Reading an antibody interface with a DUF7508 protein

The surface this antibody covers on the DUF7508 domain-containing protein from a Chloroflexota bacterium is built mainly from two short helices and nearby loops, where nonpolar side chains lie among several arginines.

Target sequence: MPIRKPWIQPSEDSIRAIPAVVGVYEIADAEGNLLYIGQAGGREPFGLRTRIALHFGGADPNSVLRERAAQFRWEANQQYTTKRLEMLMQFQRDEGLEWPPAHTAGDWRDTPQLGRLRRSESTRRSSG

Starting antibody Fv: VH: EVQLVQSGAEVKKPGESLKISCKGSGYSHFLNFAGWVRQMPGKGLEWMGLIFLDDSLTEYSPSFQGQVTISADKSITTAYLQWSSLKASDTAMYYCARPMFRRLEDSGSWGQGTLVTVSS VL: DIVMTQTPLSSPVTLGQPASISCRSSQSLLGDDGYTLLSWLQQRPGQPPRLLIYEASNRKSGVPDRFSGSGAGTDFTLKISRVEAEDVGVYYCMQNYSSNYTFGGGTKVEIK

Backbone model:
């Protein structure tokens, strides 16, 4: 299920307002087109705050996020891994089995198994 | 490039308080974090904890929770490590370090170290 | 805590010969984003540690290409293809999979 909350603009204040908890989040461009569906678990220092801040500091290795990320929203959720997979499955149902564009950008892969098999992983590893 | 400059060596007696500092520069504007590492004489490295300088939110390693205080002054981009009552077993080299964030070029920087000697 | 076990404890090496250091973690270090959250540090005598390798196999900028990292899951290796005098020091593996970072016990590389 998608996060049913308004988009938030990144700023020092809005990043500081992100709670230090586990959960899921979405990143969008300025027009609200979804770019990435992410999670922050117990390994992430300060949970959602740190994970989301990494996408907006200008040093994100993902070129789609670095160039296009403009908005975020989050949901605190102890079942974050399951919730994120459900969000990705819903995106694929709504978007014709596509991934949000940052999940397949460059040498970075974040395409978990959603019941569809991929046979081209070696091609992605050789790009660079 | 992130640079970390620590305060000078300290010679103290058991029971005394101490506050050592780590001044940073070159941080990314949303990633203003500092960590502390202990190295006892002749021993390996131990993670002590992490602080977000902007609001002083801290996460301690379980081994150090309640043993030290990590604090910060964002206005001068400085993190602190503090003991209320030093023990001889606190004798060590203390490093501040930039936490390891995935693939960030400004990750993994270390300060020069602050030697703390606690002896009667 | 994630336990990091390094071998050997000491690696005396003739100049120009290779060195190989092993690190084993008590659990997989593969992150949910596909990155392996294992780093290698070098500590030269009297100096602070410095990052050599991040994400198991990526050299930090400025690190000579005689240093290479490999491995996945729980088993990792740092290799120095031709040991030079400046490579003397202690090498540590470190995991940043958990926010409670842990280090291997260290491997001393020395010239015999």
């Amino acid at each position: 299920m998608p996060i049913r909350k308004p988009w938030i603009q990144p700023s020092e204040d809005s990043i500081r307002a992100i709670p230090a908890v586990v959960g899921v989040y979405e990143i969008a461009d300025a027009e609200g087109n979804l770019l990435y569906i992410g999670q922050a678990g117990g390994r992430e220092p300060f949970g959602l705050r740190t994970r989301i801040a990494l996408h907006f500091g200008g040093a994100d290795p993902n070129s789609v996020l670095r160039e296009r990320a403009a908005q975020f929203r989050w949901e605190a959720n102890q079942q974050y891994t399951t919730k994120r997979l459900e969000m990705l499955m819903q995106f694929q149902r709504d978007e014709g089995l596509e991934w949000p564009p940052a999940h397949t950008a460059g040498d970075w892969r974040d395409t978990p198994q959603l019941g569809r098999l991929r046979r081209s992983e070696s091609t992605r590893r050789s790009s660079g | 490039e992130v640079q970390l400059v620590q305060s000078g060596a300290e010679v103290k007696k058991p029971g005394e308080s101490l506050k050592i500092s780590c001044k940073g520069s070159g941080y990314s504007h949303f990633l203003n974090f500092a960590g502390w590492v202990r190295q006892m004489p002749g021993k390996g490295l131990e993670w002590m904890g992490l602080i977000f300088l902007d609001d002083s939110l801290t996460e301690y390693s379980p081994s150090f929770q309640g043993q030290v205080t990590i604090s910060a002054d964002k206005s001068i981009t400085t993190a602190y490590l503090q003991w209320s009552s030093l023990k001889a077993s606190d004798t060590a080299m203390y490093y501040c370090a930039r936490p390891m964030f995935r693939r960030l070029e400004d990750s993994g920087s270390w300060g020069q170290g602050t030697l703390v000697t606690v002896s009667s | 805590d994630i336990v990091m076990t390094q071998t050997p404890l000491s690696s005396p090496v003739t100049l120009g010969q290779p060195a190989s250091i092993s690190c084993r973690s008590s659990q997989s270090l593969l992150g949910d984003d596909g990155y392996t959250l294992l780093s290698w540090l070098q500590q030269r005598p009297g100096q602070p540690p410095r990052l050599l390798i991040y994400e198991a196999s990526n050299r930090k900028s400025g690190v000579p290409d005689r240093f290479s990292g490999s491995g996945a899951g729980t088993d990792f290796t740092l290799k120095i293809s031709r040991v030079e005098a400046e490579d003397v020091g202690v090498y540590y593996c470190m995991q940043n999979y958990s926010s409670n970072y842990t280090f291997g016990g260290g491997t001393k590389v020395e010239i015999k």

All structures here, and every rise or fall in binding, come from computation and have not been checked by experiment. Antibody residues are marked heavy or light and numbered sequentially along each chain; unmarked residues belong to the target. Each trial modifies the parent sequence, the best variant up to that point, and is compared with it.

What does heavy T58->A do in CDR-H2?

Prediction: Computed binding goes down sharply, and the parent sequence stays. The threonine only grazes F46, yet the alanine variant cannot be placed reliably on the target. So slight a contact does not explain the loss; the threonine may instead support the shape of its loop.

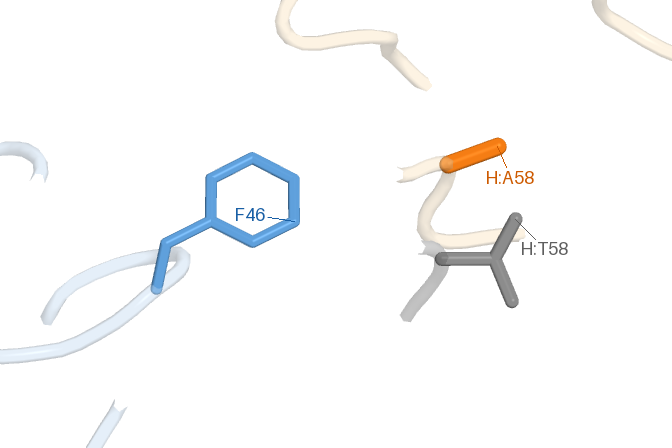
Heavy T58->A beside F46, with the old side chain gray, the new one orange and target residues blue. Each close-up shows one of several predicted models, with close polar atoms joined by dashes; the text follows the consensus of the predictions, so the two can differ.

How does heavy D55->A, in the same loop, fare?

Prediction: It is expected to hurt badly and is dropped. The aspartate rests against R16 and forms a salt bridge with R49. Alanine cannot pair with either arginine, which may be why no dependable binding pose emerges.

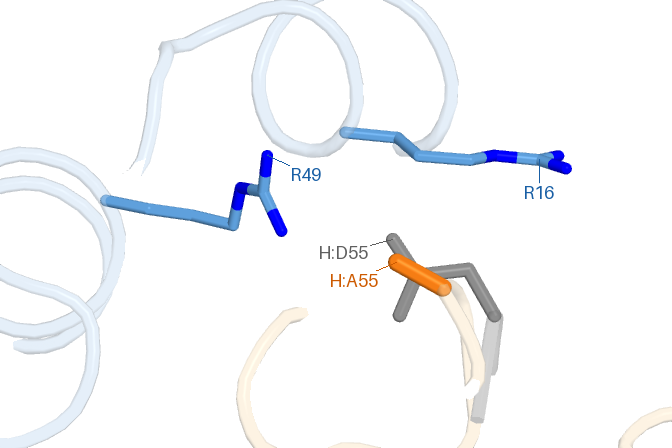
Heavy D55->A with target R16 and R49.

What follows from light S98->D in CDR-L3?

Prediction: Predicted affinity rises, and the mutation joins the parent sequence. Serine scarcely reaches R43, whereas aspartate forms a salt bridge with it. This charge pairing plausibly outweighs a lost contact between heavy L104 and A59.

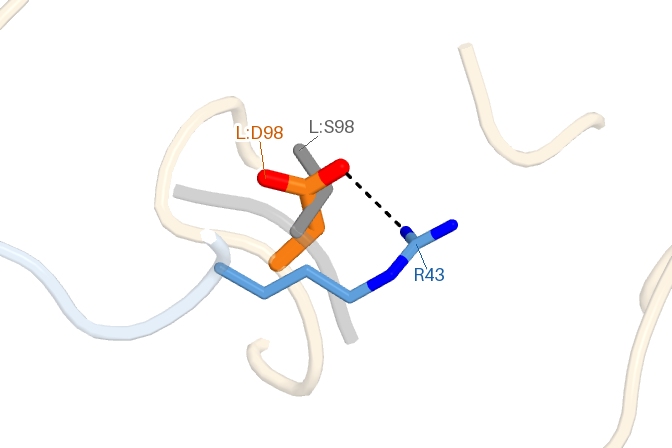
Light S98->D with target R43.

What happens when CDR-H1 takes heavy F30->Y and heavy F33->L together?

Prediction: The variant is predicted to bind much more tightly, and both mutations are kept. Tyrosine retains the old ring's contacts with P10, S11, E12, I15 and F56 and also reaches G57. Leucine stays against F46 and adds T50. Nearby, heavy L31 and heavy F52 gain contact with T50, and heavy L104 with L54. The patch appears to fit more snugly, though neither mutation can be credited alone.

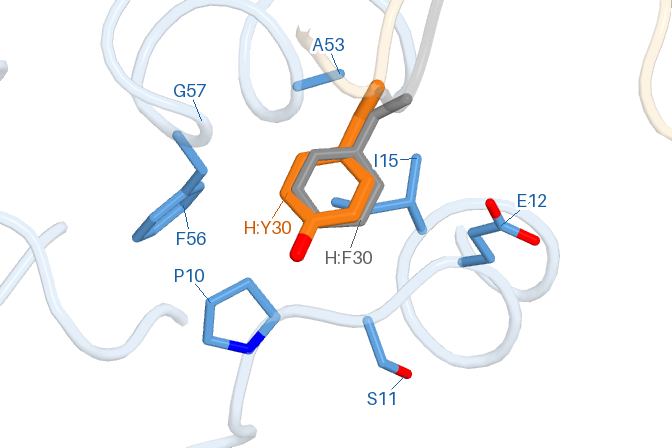
Heavy F30->Y among target P10, S11, E12, I15, F56 and G57.

How does CDR-H2 respond to heavy I51->F, heavy T58->V and heavy E59->L?

Prediction: The trio underperforms in silico and is set aside. Heavy position 51 loses its faint touch on F46, while heavy position 58 keeps its own. Leucine covers P45 and F46 as the glutamate does, but its side chain cannot make the hydrogen bond to the F46 backbone. Heavy L33 also loses T50, and heavy F101 loses P45. Any of these losses could contribute.

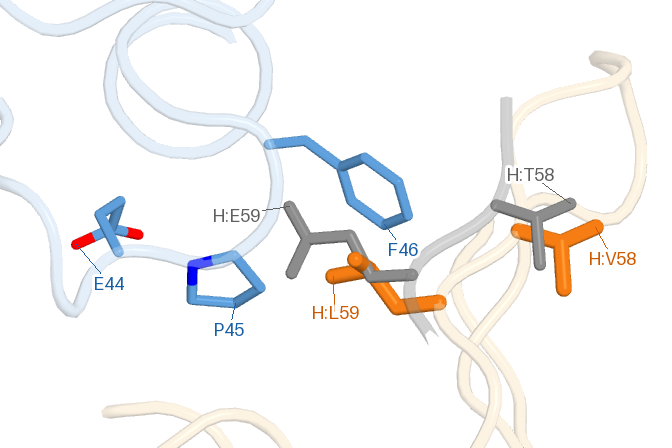
Heavy E59->L and heavy T58->V with target E44, P45 and F46.

What about heavy Y30->P with heavy I51->Y?

Prediction: Computed binding goes down, so neither is retained. The antibody adopts a different pose, with the proline against Q92 and W99 instead of the patch around I15 and F56. Heavy position 51 no longer brushes F46. Removing an aromatic ring and constraining the backbone could unseat CDR-H1, but the second mutation may matter too.

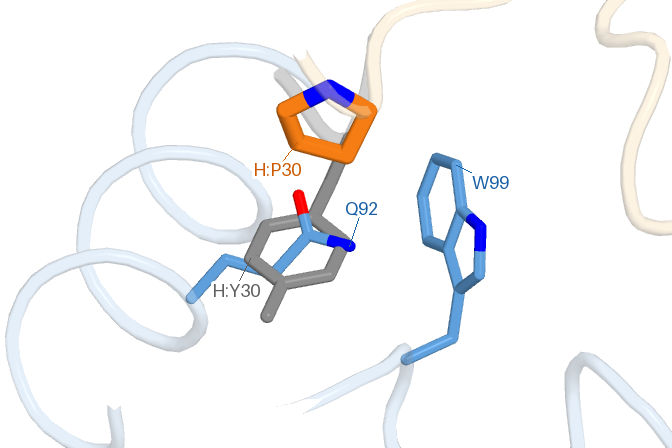
Heavy Y30->P with target Q92 and W99, the parent antibody superimposed on the variant.

Where do light Y35->G in CDR-L1 and light S99->I in CDR-L3 lead?

Prediction: Predicted affinity falls steeply, and the parent sequence stands. Before the change, the tyrosine lies against W108, while the serine touches P45 and shares a backbone hydrogen bond with R43. Afterward the antibody sits differently, with glycine making no lasting contact and isoleucine meeting T81. Losing the ring, crowding a close backbone approach, or both may be responsible.

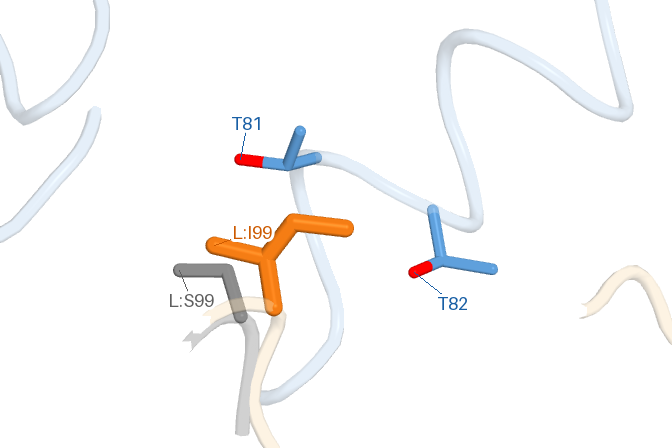
Light S99->I with target T81 and T82, the parent antibody superimposed on the variant.

What comes of heavy F101->L and heavy R103->G in CDR-H3, plus light D33->E in CDR-L1?

Prediction: The combination outperforms in silico and becomes the parent sequence. Leucine keeps P45 and L54 but gives up the phenylalanine's contacts with T50 and R51. The arginine's contact with P61 dwindles to a glycine skimming A59 and P61. Where the light-chain aspartate only grazes R109, the longer glutamate forms a salt bridge with R51 and lies against W108. These gains may offset small CDR-H1 losses at G57 and T50, although no mutation is tested separately.

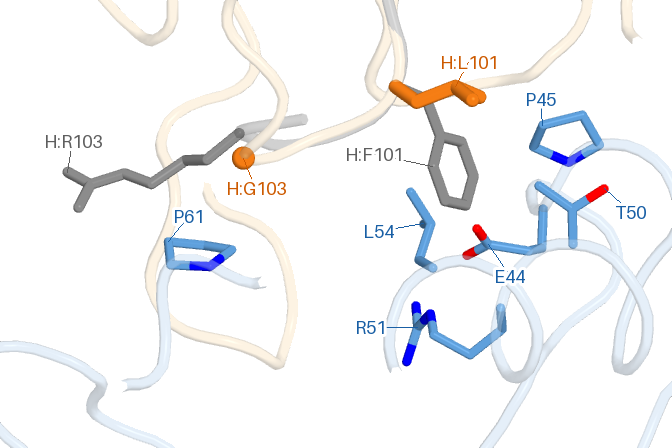
Heavy F101->L and heavy R103->G with target P45, T50, R51, L54 and P61.

How do heavy Y30->M and light D32->S compare with the parent sequence?

Prediction: The pair is predicted to bind far more weakly and is discarded. The tyrosine's packing around I15 and F56 disappears, along with its hydrogen bond to the P10 backbone. So do the aspartate's hydrogen bond to Q39 and salt bridges with R43 and R51. In a different pose, methionine meets M89 and serine bonds to N77 and Q79, suggesting that one or both original residues help locate the antibody.

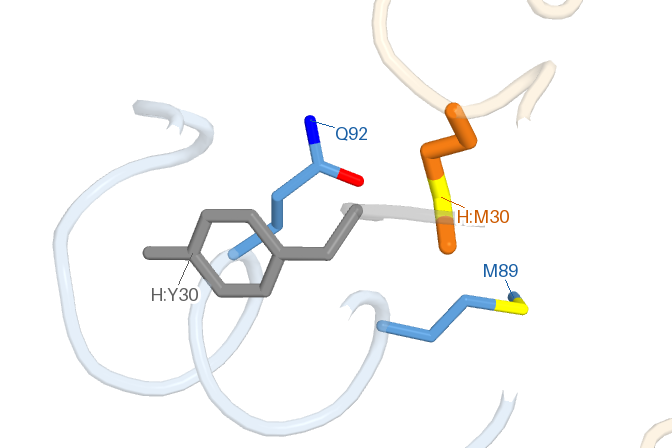
Heavy Y30->M with target M89 and Q92, the parent antibody superimposed on the variant.

What is the effect of heavy F52->L in CDR-H2?

Prediction: It is expected to hurt, so phenylalanine stays. Both side chains contact F46 and R49, but a flat ring probably suits an aromatic neighbor and an arginine better. Elsewhere, heavy L31 regains T50, while the framework residue heavy K74 loses its salt bridge with E12.

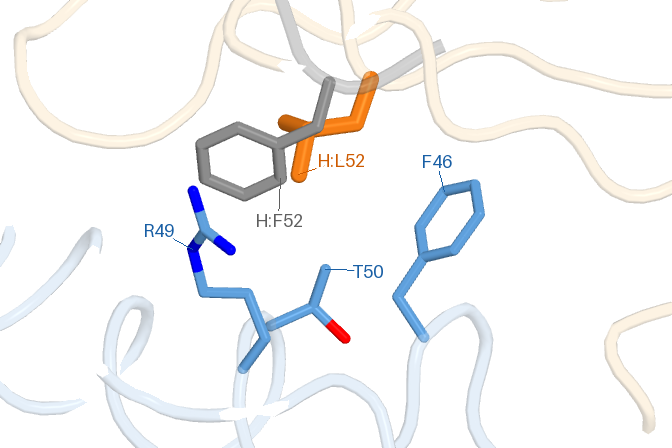
Heavy F52->L with target F46, R49 and T50.

What if heavy D55->Q, light D32->N and light Y97->W arrive together?

Prediction: Computed binding goes far down, and none carries forward. Glutamine loses the hold on R16 and R49. Asparagine leaves Q39, R43 and R51 for N77 and Q79, and tryptophan trades the tyrosine's R43 contacts for Q78, Q79 and T82. Neutralizing two acids that face arginines could explain this altered pose, though the bulkier ring may contribute.

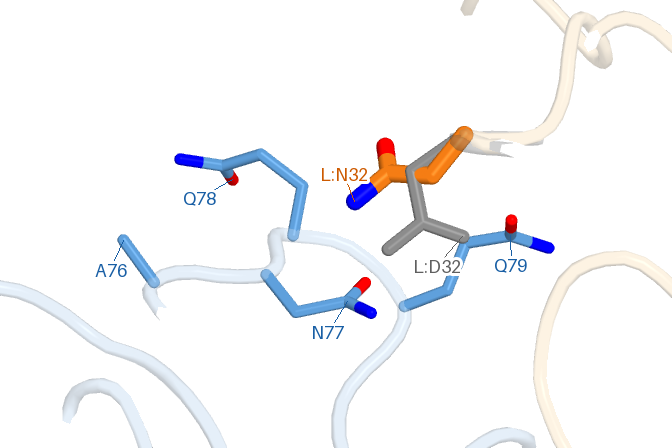
Light D32->N with target N77, Q78 and Q79, the parent antibody superimposed on the variant.

How does heavy D55->F fare alongside heavy L104->I in CDR-H3?

Prediction: This variant underperforms heavily in silico and is dropped. It has no trustworthy pose from which to read new contacts. Since the original leucine hardly touches L54, losing the aspartate's salt bridge with R49 is the likelier cause, consistent with the alanine trial at that position.

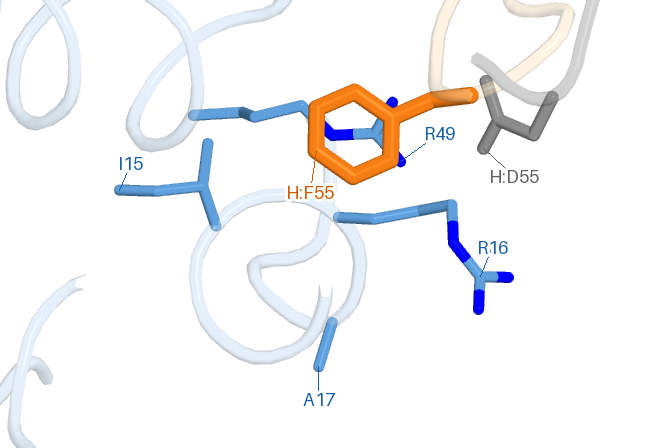
Heavy D55->F with target I15, R16 and R49, the variant superimposed on the parent pose.

What results from heavy I51->Y with light E33->M?

Prediction: Predicted affinity falls a long way, leaving the parent sequence unchanged. Tyrosine brushes F46 much as isoleucine does. Methionine lies against R51 and W108 without the glutamate's salt bridge. The pose shifts, separating heavy L50 from P45 and breaking the links from heavy K74 to E12 and light D32 to Q39. Either mutation could drive the shift.

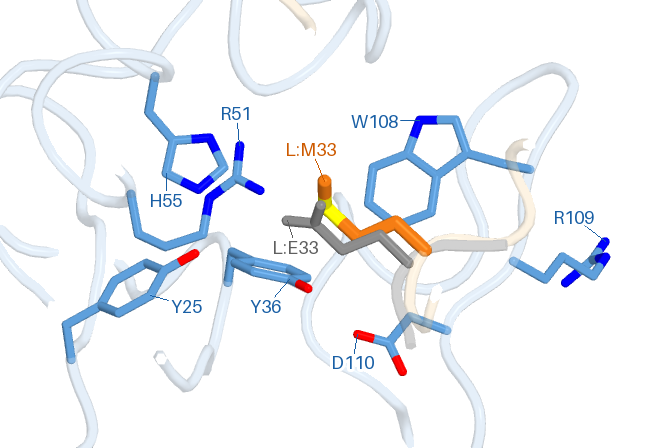
Light E33->M with target Y36, R51, W108 and D110.

And how do light G31->D and light E33->R behave in CDR-L1?

Prediction: Together they are expected to help, and both are kept. Glycine has no steady contact, while the aspartate just reaches R43. Arginine gives up the glutamate's salt bridge and W108 contact, settling against D110 and close to the like-charged R51. The contacts do not readily explain the gain, but they suggest that this position's salt bridge is dispensable.

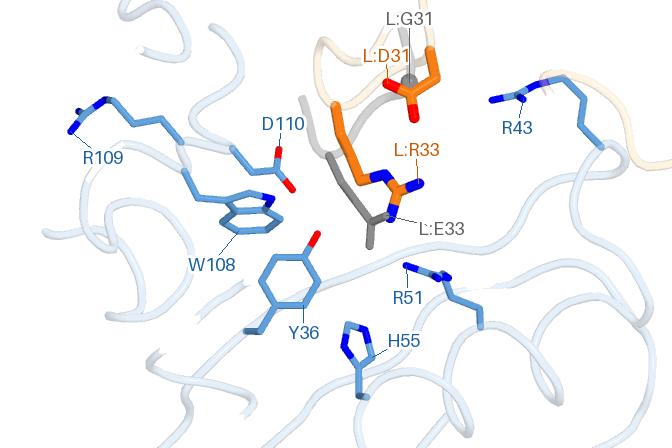
Light E33->R and light G31->D with target R43, R51, W108 and D110.

This variant is the best of the series and is predicted to bind far more tightly than the start. It carries heavy F30->Y, F33->L, F101->L and R103->G, with light G31->D, D33->R and S98->D.

Final sequence: VH: EVQLVQSGAEVKKPGESLKISCKGSGYSHYLNLAGWVRQMPGKGLEWMGLIFLDDSLTEYSPSFQGQVTISADKSITTAYLQWSSLKASDTAMYYCARPMLRGLEDSGSWGQGTLVTVSS VL: DIVMTQTPLSSPVTLGQPASISCRSSQSLLDDRGYTLLSWLQQRPGQPPRLLIYEASNRKSGVPDRFSGSGAGTDFTLKISRVEAEDVGVYYCMQNYDSNYTFGGGTKVEIK

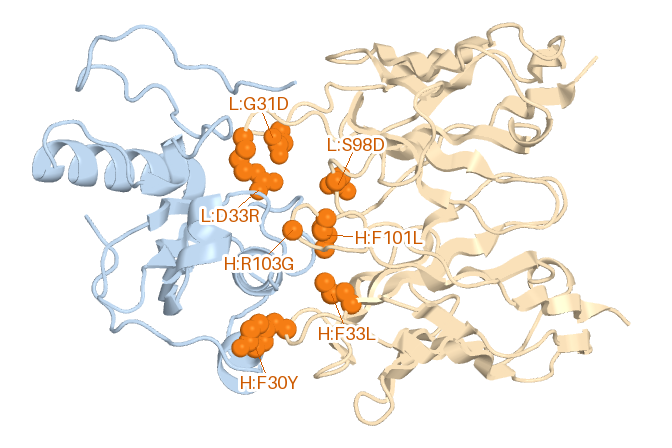
The whole final complex, with the target pale blue, the antibody pale orange and side chains that differ from the start as orange spheres.

For this target, the predictions favor a nonpolar heavy-chain center with polar contacts around it. They prefer aromatic rings at heavy 30, against I15 and F56, and at heavy 52, against F46 and R49. Leucines at heavy 31, 33, 50, 57 and 101 cover P45, F46, A53 and L54. The clearest charge preference is for aspartate at heavy 55, facing R49. Heavy T58 is worth preserving despite its slight contact, and heavy E59 and heavy K74 are best left beside F46 and E12, respectively.

On the light chain, the predictions favor aspartate at 98 near R43, although its salt bridge does not persist in the final model. Grouped mutations also support keeping light D32 by Q39, light Y35 against W108, and light Y97 and the small light S99 along R43. Light 33 accommodates a long side chain of either charge in the combinations tried.

The predictions argue against neutralizing heavy D55 or light D32, removing the rings at heavy 30, heavy 52 or light 35, and placing an aromatic residue at heavy 51. Of these cautions, only those for heavy 55 and heavy 52 rest on single mutations.